# A nanobody against ribosomal protein uL29

The target, large ribosomal subunit protein uL29 from the Parcubacteria group: MVFMEYKELKNKSEKELQKLLEDWRNHLRDLRFKASSDQLKNVREIRQTRKNIAQVLFLLGGKKLEKKS

The starting nanobody: QVQLVETGGGLVQAGGSLRLSCAASGRTISNYYMAWFRQAPGTEREFVALITTDGDADYADSVKGRFVISRDNDKNMAYLQMNSLKSEDTAIYYCGAVLVEDDDDEDDDDLKVYWGQGTQVTVSS

The site is helical. Its hydrophobic stretch, the target's Ile53, Ala54, Leu57 and Phe58, lies beside a basic patch of Arg47, Arg50 and Lys51, with Arg25, Arg29 and Arg32 nearby. The binder covers it with its CDR loops and framework aromatics.

None of these binders has been made or tested; all structures and binding effects are predicted. Numbering is sequential along each chain, with no antibody scheme. Every swap is in the binder, and each variant is compared with the template, the best design so far.

## Phe58 and the target's basic residues

True or false: G96S with D102G weakens binding.

Prediction: False; binding barely shifts. At the base of CDR3, Ser96 rests against the target's Phe58, which glycine only grazed. Binder position 102 has no steady partner before or after. A small side chain seems to fit at 96 without evident benefit. The template stays.

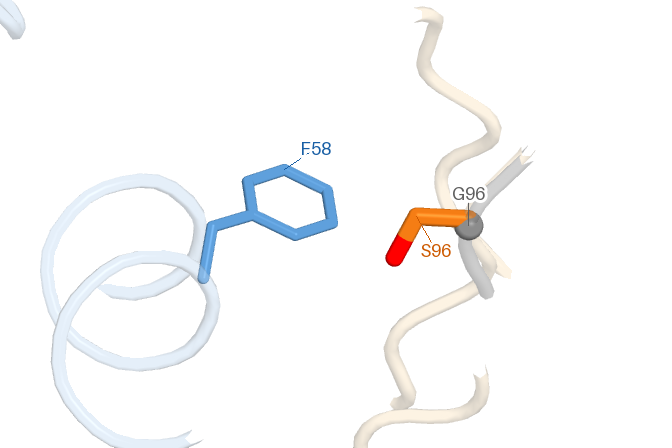
G96S beside the target's Phe58, with the old side chain gray, the new one orange and target residues blue. Each close-up shows one of several predicted models, with close polar atoms joined by dashes; the text counts only contacts that most of the models share.

May I ask whether D56S is bad news for binding?

Prediction: No, it is neither good nor bad. In CDR2, Asp56 forms a salt bridge with the target's Arg47. Serine gives that up but still leans on the arginine and hydrogen-bonds to the target's Lys51, so one polar link may replace another. Asp56 stays.

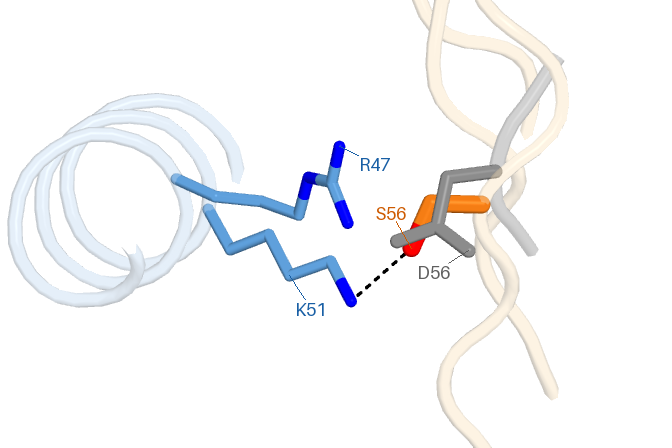
D56S with the target's Arg47 and Lys51.

What is the expected outcome of Y33F?

Prediction: Probably improved binding. In CDR1, Tyr33 lies against the target's Arg50 and Ala54; phenylalanine keeps both and reaches Lys51. The binder also gains a hydrogen bond from Thr53 to the target's Arg50 and a salt bridge from Asp110 to its Lys64. Alanine and the carbon stems of basic residues may suit a ring with no hydroxyl to bury. Y33F enters the template.

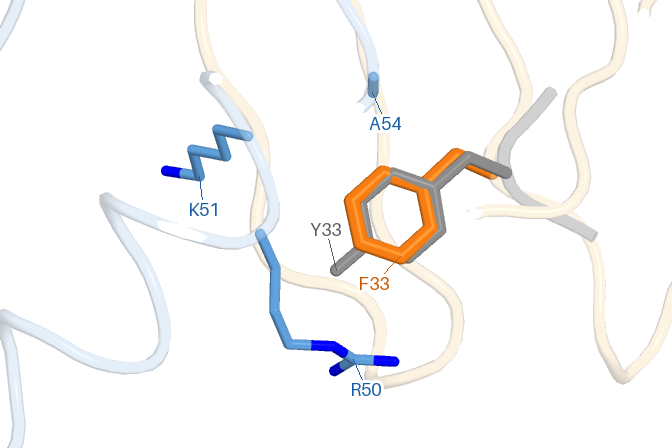
Y33F with the target's Arg50, Lys51 and Ala54.

True or false: E101R makes the nanobody a weaker binder.

Prediction: False; little changes. In CDR3, Glu101 pairs with the target's Arg32 and Arg50, whereas arginine makes only glancing contacts. Other binder salt bridges vanish too, but neighboring Asp102 takes over the pairing with Arg32. The acid-rich loop may be compensating for the reversed charge. Glu101 stays.

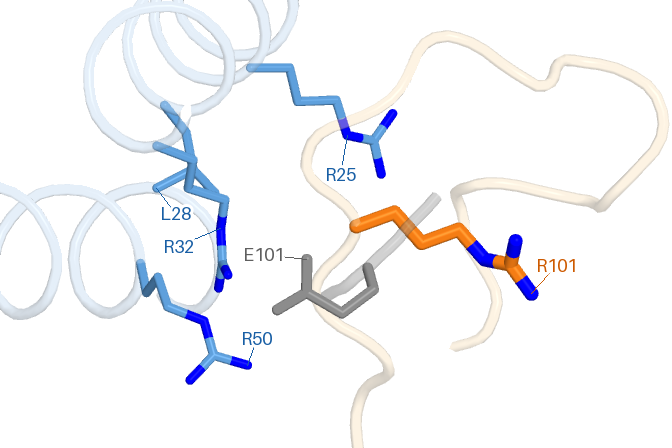
E101R with the target's Arg25, Leu28, Arg32 and Arg50.

## CDR2 and the flanks of CDR3

Is L50F with A97Q bad news for binding?

Prediction: Yes, binding is expected to weaken. In CDR2, Phe50 presses on the target's Lys51 and Gln55, which leucine only brushed, while the binder's Phe47 loses its contact with Gln55. CDR3 position 97 remains marginal to the target's Phe58. The ring may crowd its neighbor, though the glutamine could equally be responsible. Neither is kept.

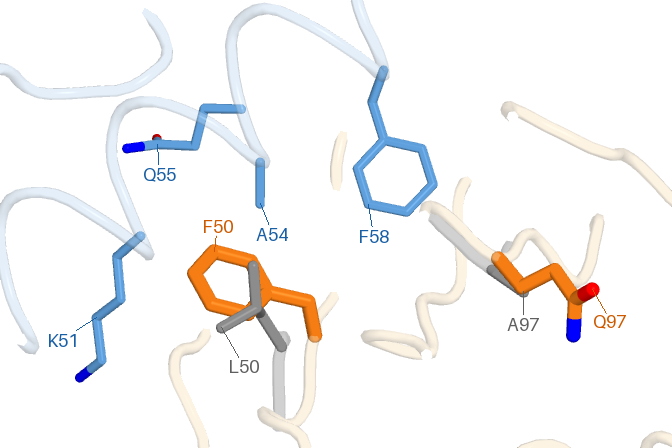
L50F and A97Q with the target's Lys51, Ala54, Gln55 and Phe58.

What is the expected outcome of D110E?

Prediction: Probably unchanged binding. The longer acid loses the salt bridge that Asp110, in CDR3, makes with the target's Lys64, and the binder's Leu111 settles against that lysine instead. This peripheral ion pair seems to be worth little. Asp110 stays.

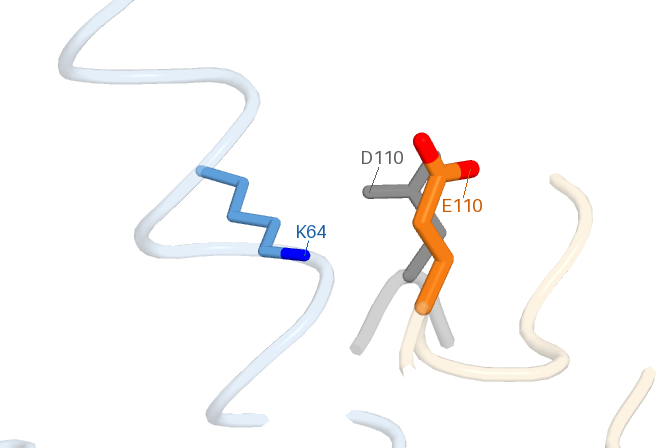
D110E with the target's Lys64.

True or false: T52S, D58W and D104T together weaken binding.

Prediction: False, binding is modelled as stronger. In CDR2, Asp58 touches the target's Lys51, while Trp58 spans both Arg47 and Lys51. Ser52 gives up threonine's contact with that lysine, as does the binder's Phe33, and CDR3 position 104 has no steady partner either way. A broad indole suits long, positively charged side chains, making it a plausible contributor, though this variant cannot separate the swaps. All three join the template.

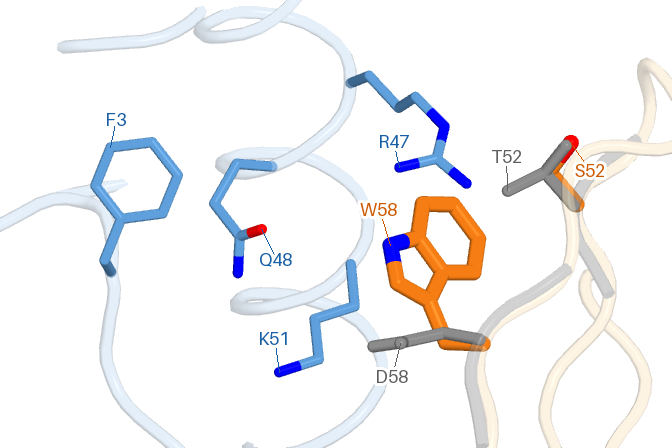
D58W and T52S with the target's Arg47, Gln48 and Lys51.

## The hydrophobic stretch

Does V98A spell bad news for binding?

Prediction: No, the effect is about neutral. Val98 in CDR3 sits on the target's Ala54, Leu57 and Phe58. Alanine loses Ala54 but holds the larger residues, which is apparently enough. The template keeps valine.

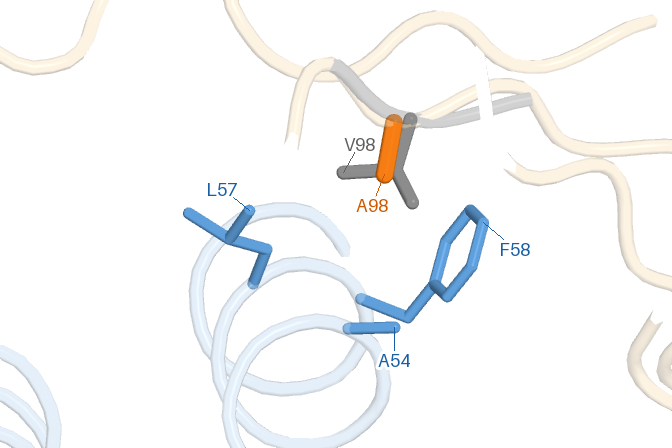
V98A with the target's Ala54, Leu57 and Phe58.

What should we expect from G96F, A97K and L111V, all in CDR3?

Prediction: Probably much weaker binding. The binder's Phe96 now meets the target's Phe58 and Val111 reaches its Leu57, while Lys97 has no steady partner. These added contacts do not explain the loss. A ring in place of glycine, or a long charged chain in place of alanine, may strain the base of the loop. All are dropped.

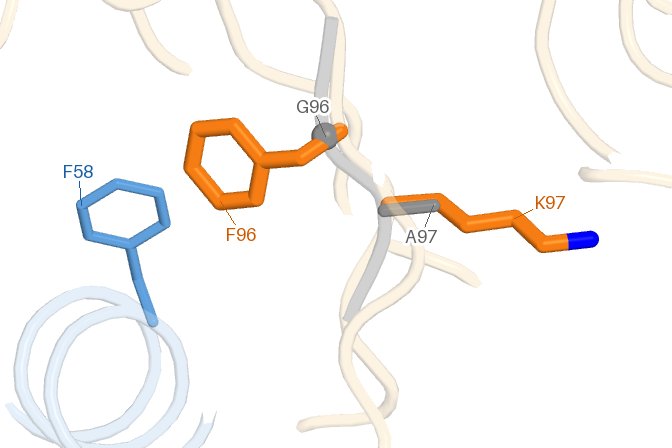
G96F and A97K with the target's Phe58.

True or false: F33L with V100I weakens binding.

Prediction: True, binding is expected to fall. Leu33 only skims the target's Arg50 and Ala54, where phenylalanine sat firmly. In CDR3, Ile100 keeps valine's contacts with the target's Arg50, Ile53 and Ala54 and adds Leu57, while the binder's Glu101 loses its bridge to Arg50. Losing the flat ring is a plausible cause, but it is not isolated. The template stands.

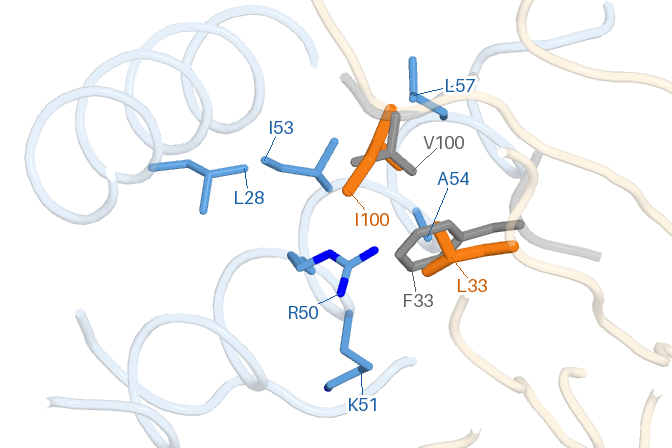
V100I and F33L with the target's Arg50, Ile53, Ala54 and Leu57.

May I ask whether W58D, V100Y and D103W together are bad news?

Prediction: Yes, very bad news for modelled binding, and the pose shifts. Asp58 loses tryptophan's hold on the target's Arg47 and Lys51. Tyr100 hydrogen-bonds to the target's Arg50 and reaches Leu28 but leaves Ala54. In CDR3, Trp103 lies on the target's Leu28 and Arg29, at the cost of aspartate's salt bridge to Arg29. The new rings may displace the binder just as its CDR2 grip loosens. None is kept.

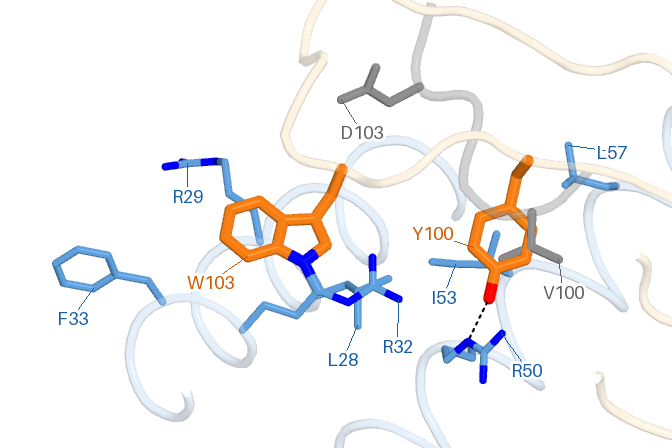
V100Y and D103W with the target's Leu28, Arg29, Arg50 and Ile53.

## Where the loops meet the helices

What is the expected outcome of L50Y with D103S?

Prediction: Probably diminished binding. Leu50 now rests on the target's Lys51 and Ala54, whereas tyrosine lies against Gln55 and Phe58. Ser103 drops the bridge to the target's Arg29, though the binder's Asp102 picks it up. Both rings tried at binder position 50 appear in weaker variants, hinting that leucine fits better, but neither is tested alone. The template stays.

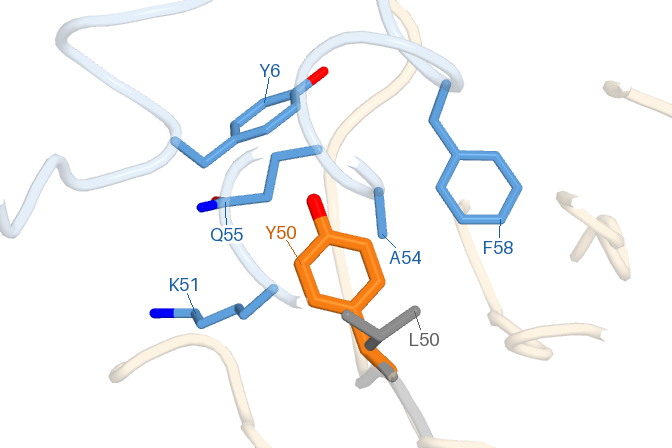
L50Y with the target's Lys51, Ala54, Gln55 and Phe58.

True or false: G96E with L99H weakens binding.

Prediction: True, the model favors the template. Glu96 brings a charge against the target's nonpolar Phe58. In CDR3, His99 hardly reaches the target, much like the leucine it replaces. Burying an acid could be costly, although histidine might also unsettle the loop. Both are dropped.

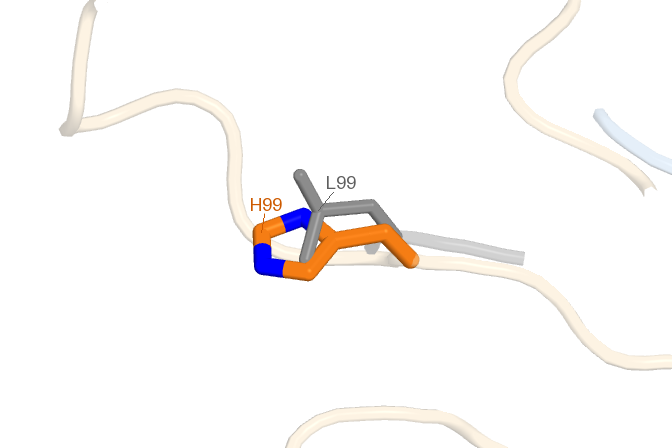
L99H, with no target residue near enough to be drawn.

Are F33W, G96E and D103A together bad news for binding?

Prediction: Yes, a large loss is expected. Trp33 keeps the ring's contacts and adds the target's Lys51, while Ala103 gives up the bridge to its Arg29. Glu96 again meets the target's Phe58, and the framework's Trp115 loses its contact with that ring. Crowding at binder position 96 would fit this and the earlier variants there, but any of the swaps may contribute. None is kept.

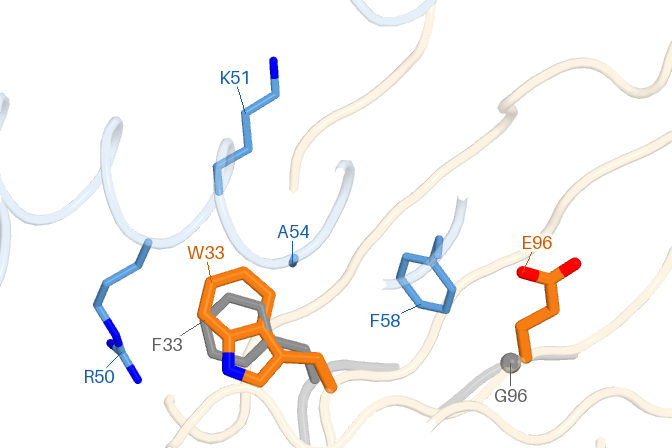
F33W and G96E with the target's Arg50, Lys51, Ala54 and Phe58.

What is the expected outcome of L99I with V100I?

Prediction: Probably improved binding. Ile99 stays on the fringe, as leucine did. Ile100 again extends valine's contacts to the target's Leu57, and now its backbone hydrogen-bonds to the target's Arg25. Slightly more nonpolar bulk seems to suit this surface, although Ile99 may help shape the loop. The binder's Glu101 loses its bridge to the target's Arg50 here too, so the earlier setback with F33L and V100I more likely reflects Leu33. Both isoleucines enter the template.

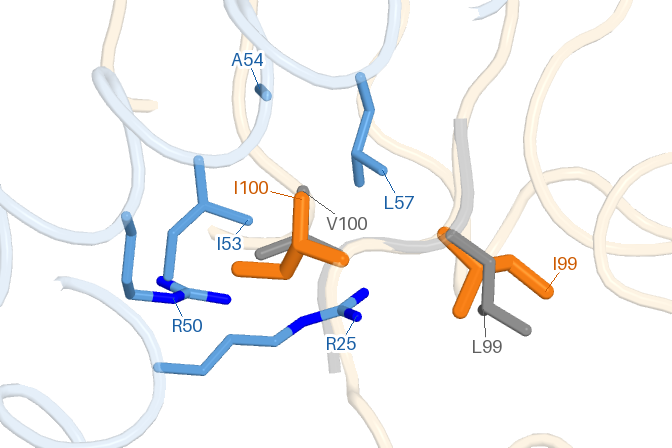
V100I and L99I with the target's Arg25, Arg50, Ile53, Ala54 and Leu57.

True or false: W58N makes the nanobody a weaker binder.

Prediction: True, computed binding weakens. Asparagine hydrogen-bonds to the target's Lys51 but no longer covers Arg47, and the binder's Leu50 loses touch with the target's Ala54. This lone swap shows that tryptophan matters here, presumably because a small polar group cannot replace its broad face. Trp58 stays.

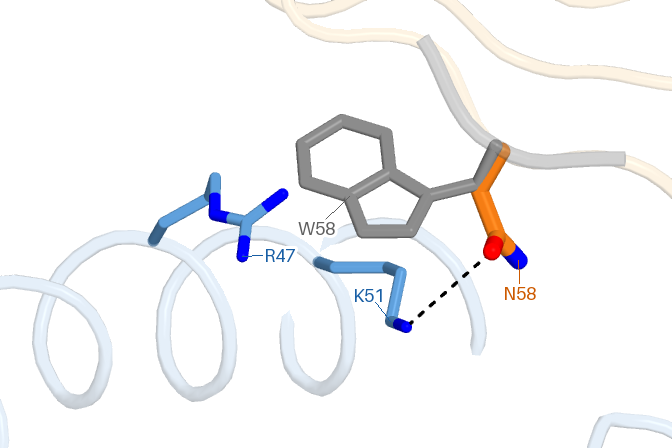
W58N with the target's Arg47 and Lys51.

## What this target wants

The best design carries Y33F, T52S, D58W, L99I, V100I and D104T. It is predicted to bind far better than the start, with a confidently modelled interface.

Its sequence: QVQLVETGGGLVQAGGSLRLSCAASGRTISNYFMAWFRQAPGTEREFVALISTDGDAWYADSVKGRFVISRDNDKNMAYLQMNSLKSEDTAIYYCGAVIIEDDTDEDDDDLKVYWGQGTQVTVSS

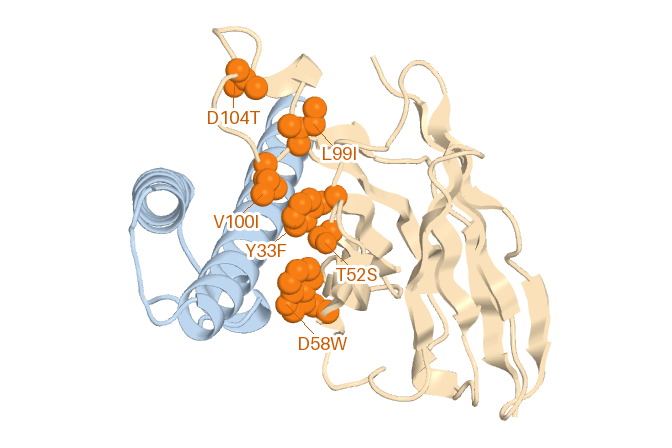
The final complex, with the target pale blue, the binder pale orange and side chains that differ from the start as orange spheres.

The predictions favor nonpolar cover for the target's Ala54, Leu57 and Phe58. The binder supplies it through Ala35, Val98, Ile100 and Val113, backed by the framework's Phe37 and Trp115. Position 98 tolerates alanine, while a branched aliphatic residue suits 100.

Against the target's basic patch, they favor well-placed rings: phenylalanine at binder position 33, on Arg50 and Ala54, and tryptophan at 58, across Arg47 and Lys51. These preferences have the firmest support, each coming from a single swap. The binder's Asp54, Asp56, Glu101 and Asp102 pair with surrounding target arginines, but the acids swapped alone, at 56, 101 and 110, seem individually dispensable.

The predictions argue against a small polar residue at binder position 58. More tentatively, since these swaps come in combinations, they disfavor large or charged residues at 96 and 97, rings at 50, tyrosine at 100, leucine or tryptophan at 33, and removing the acid at 103. Added contacts alone do not ensure better predicted binding.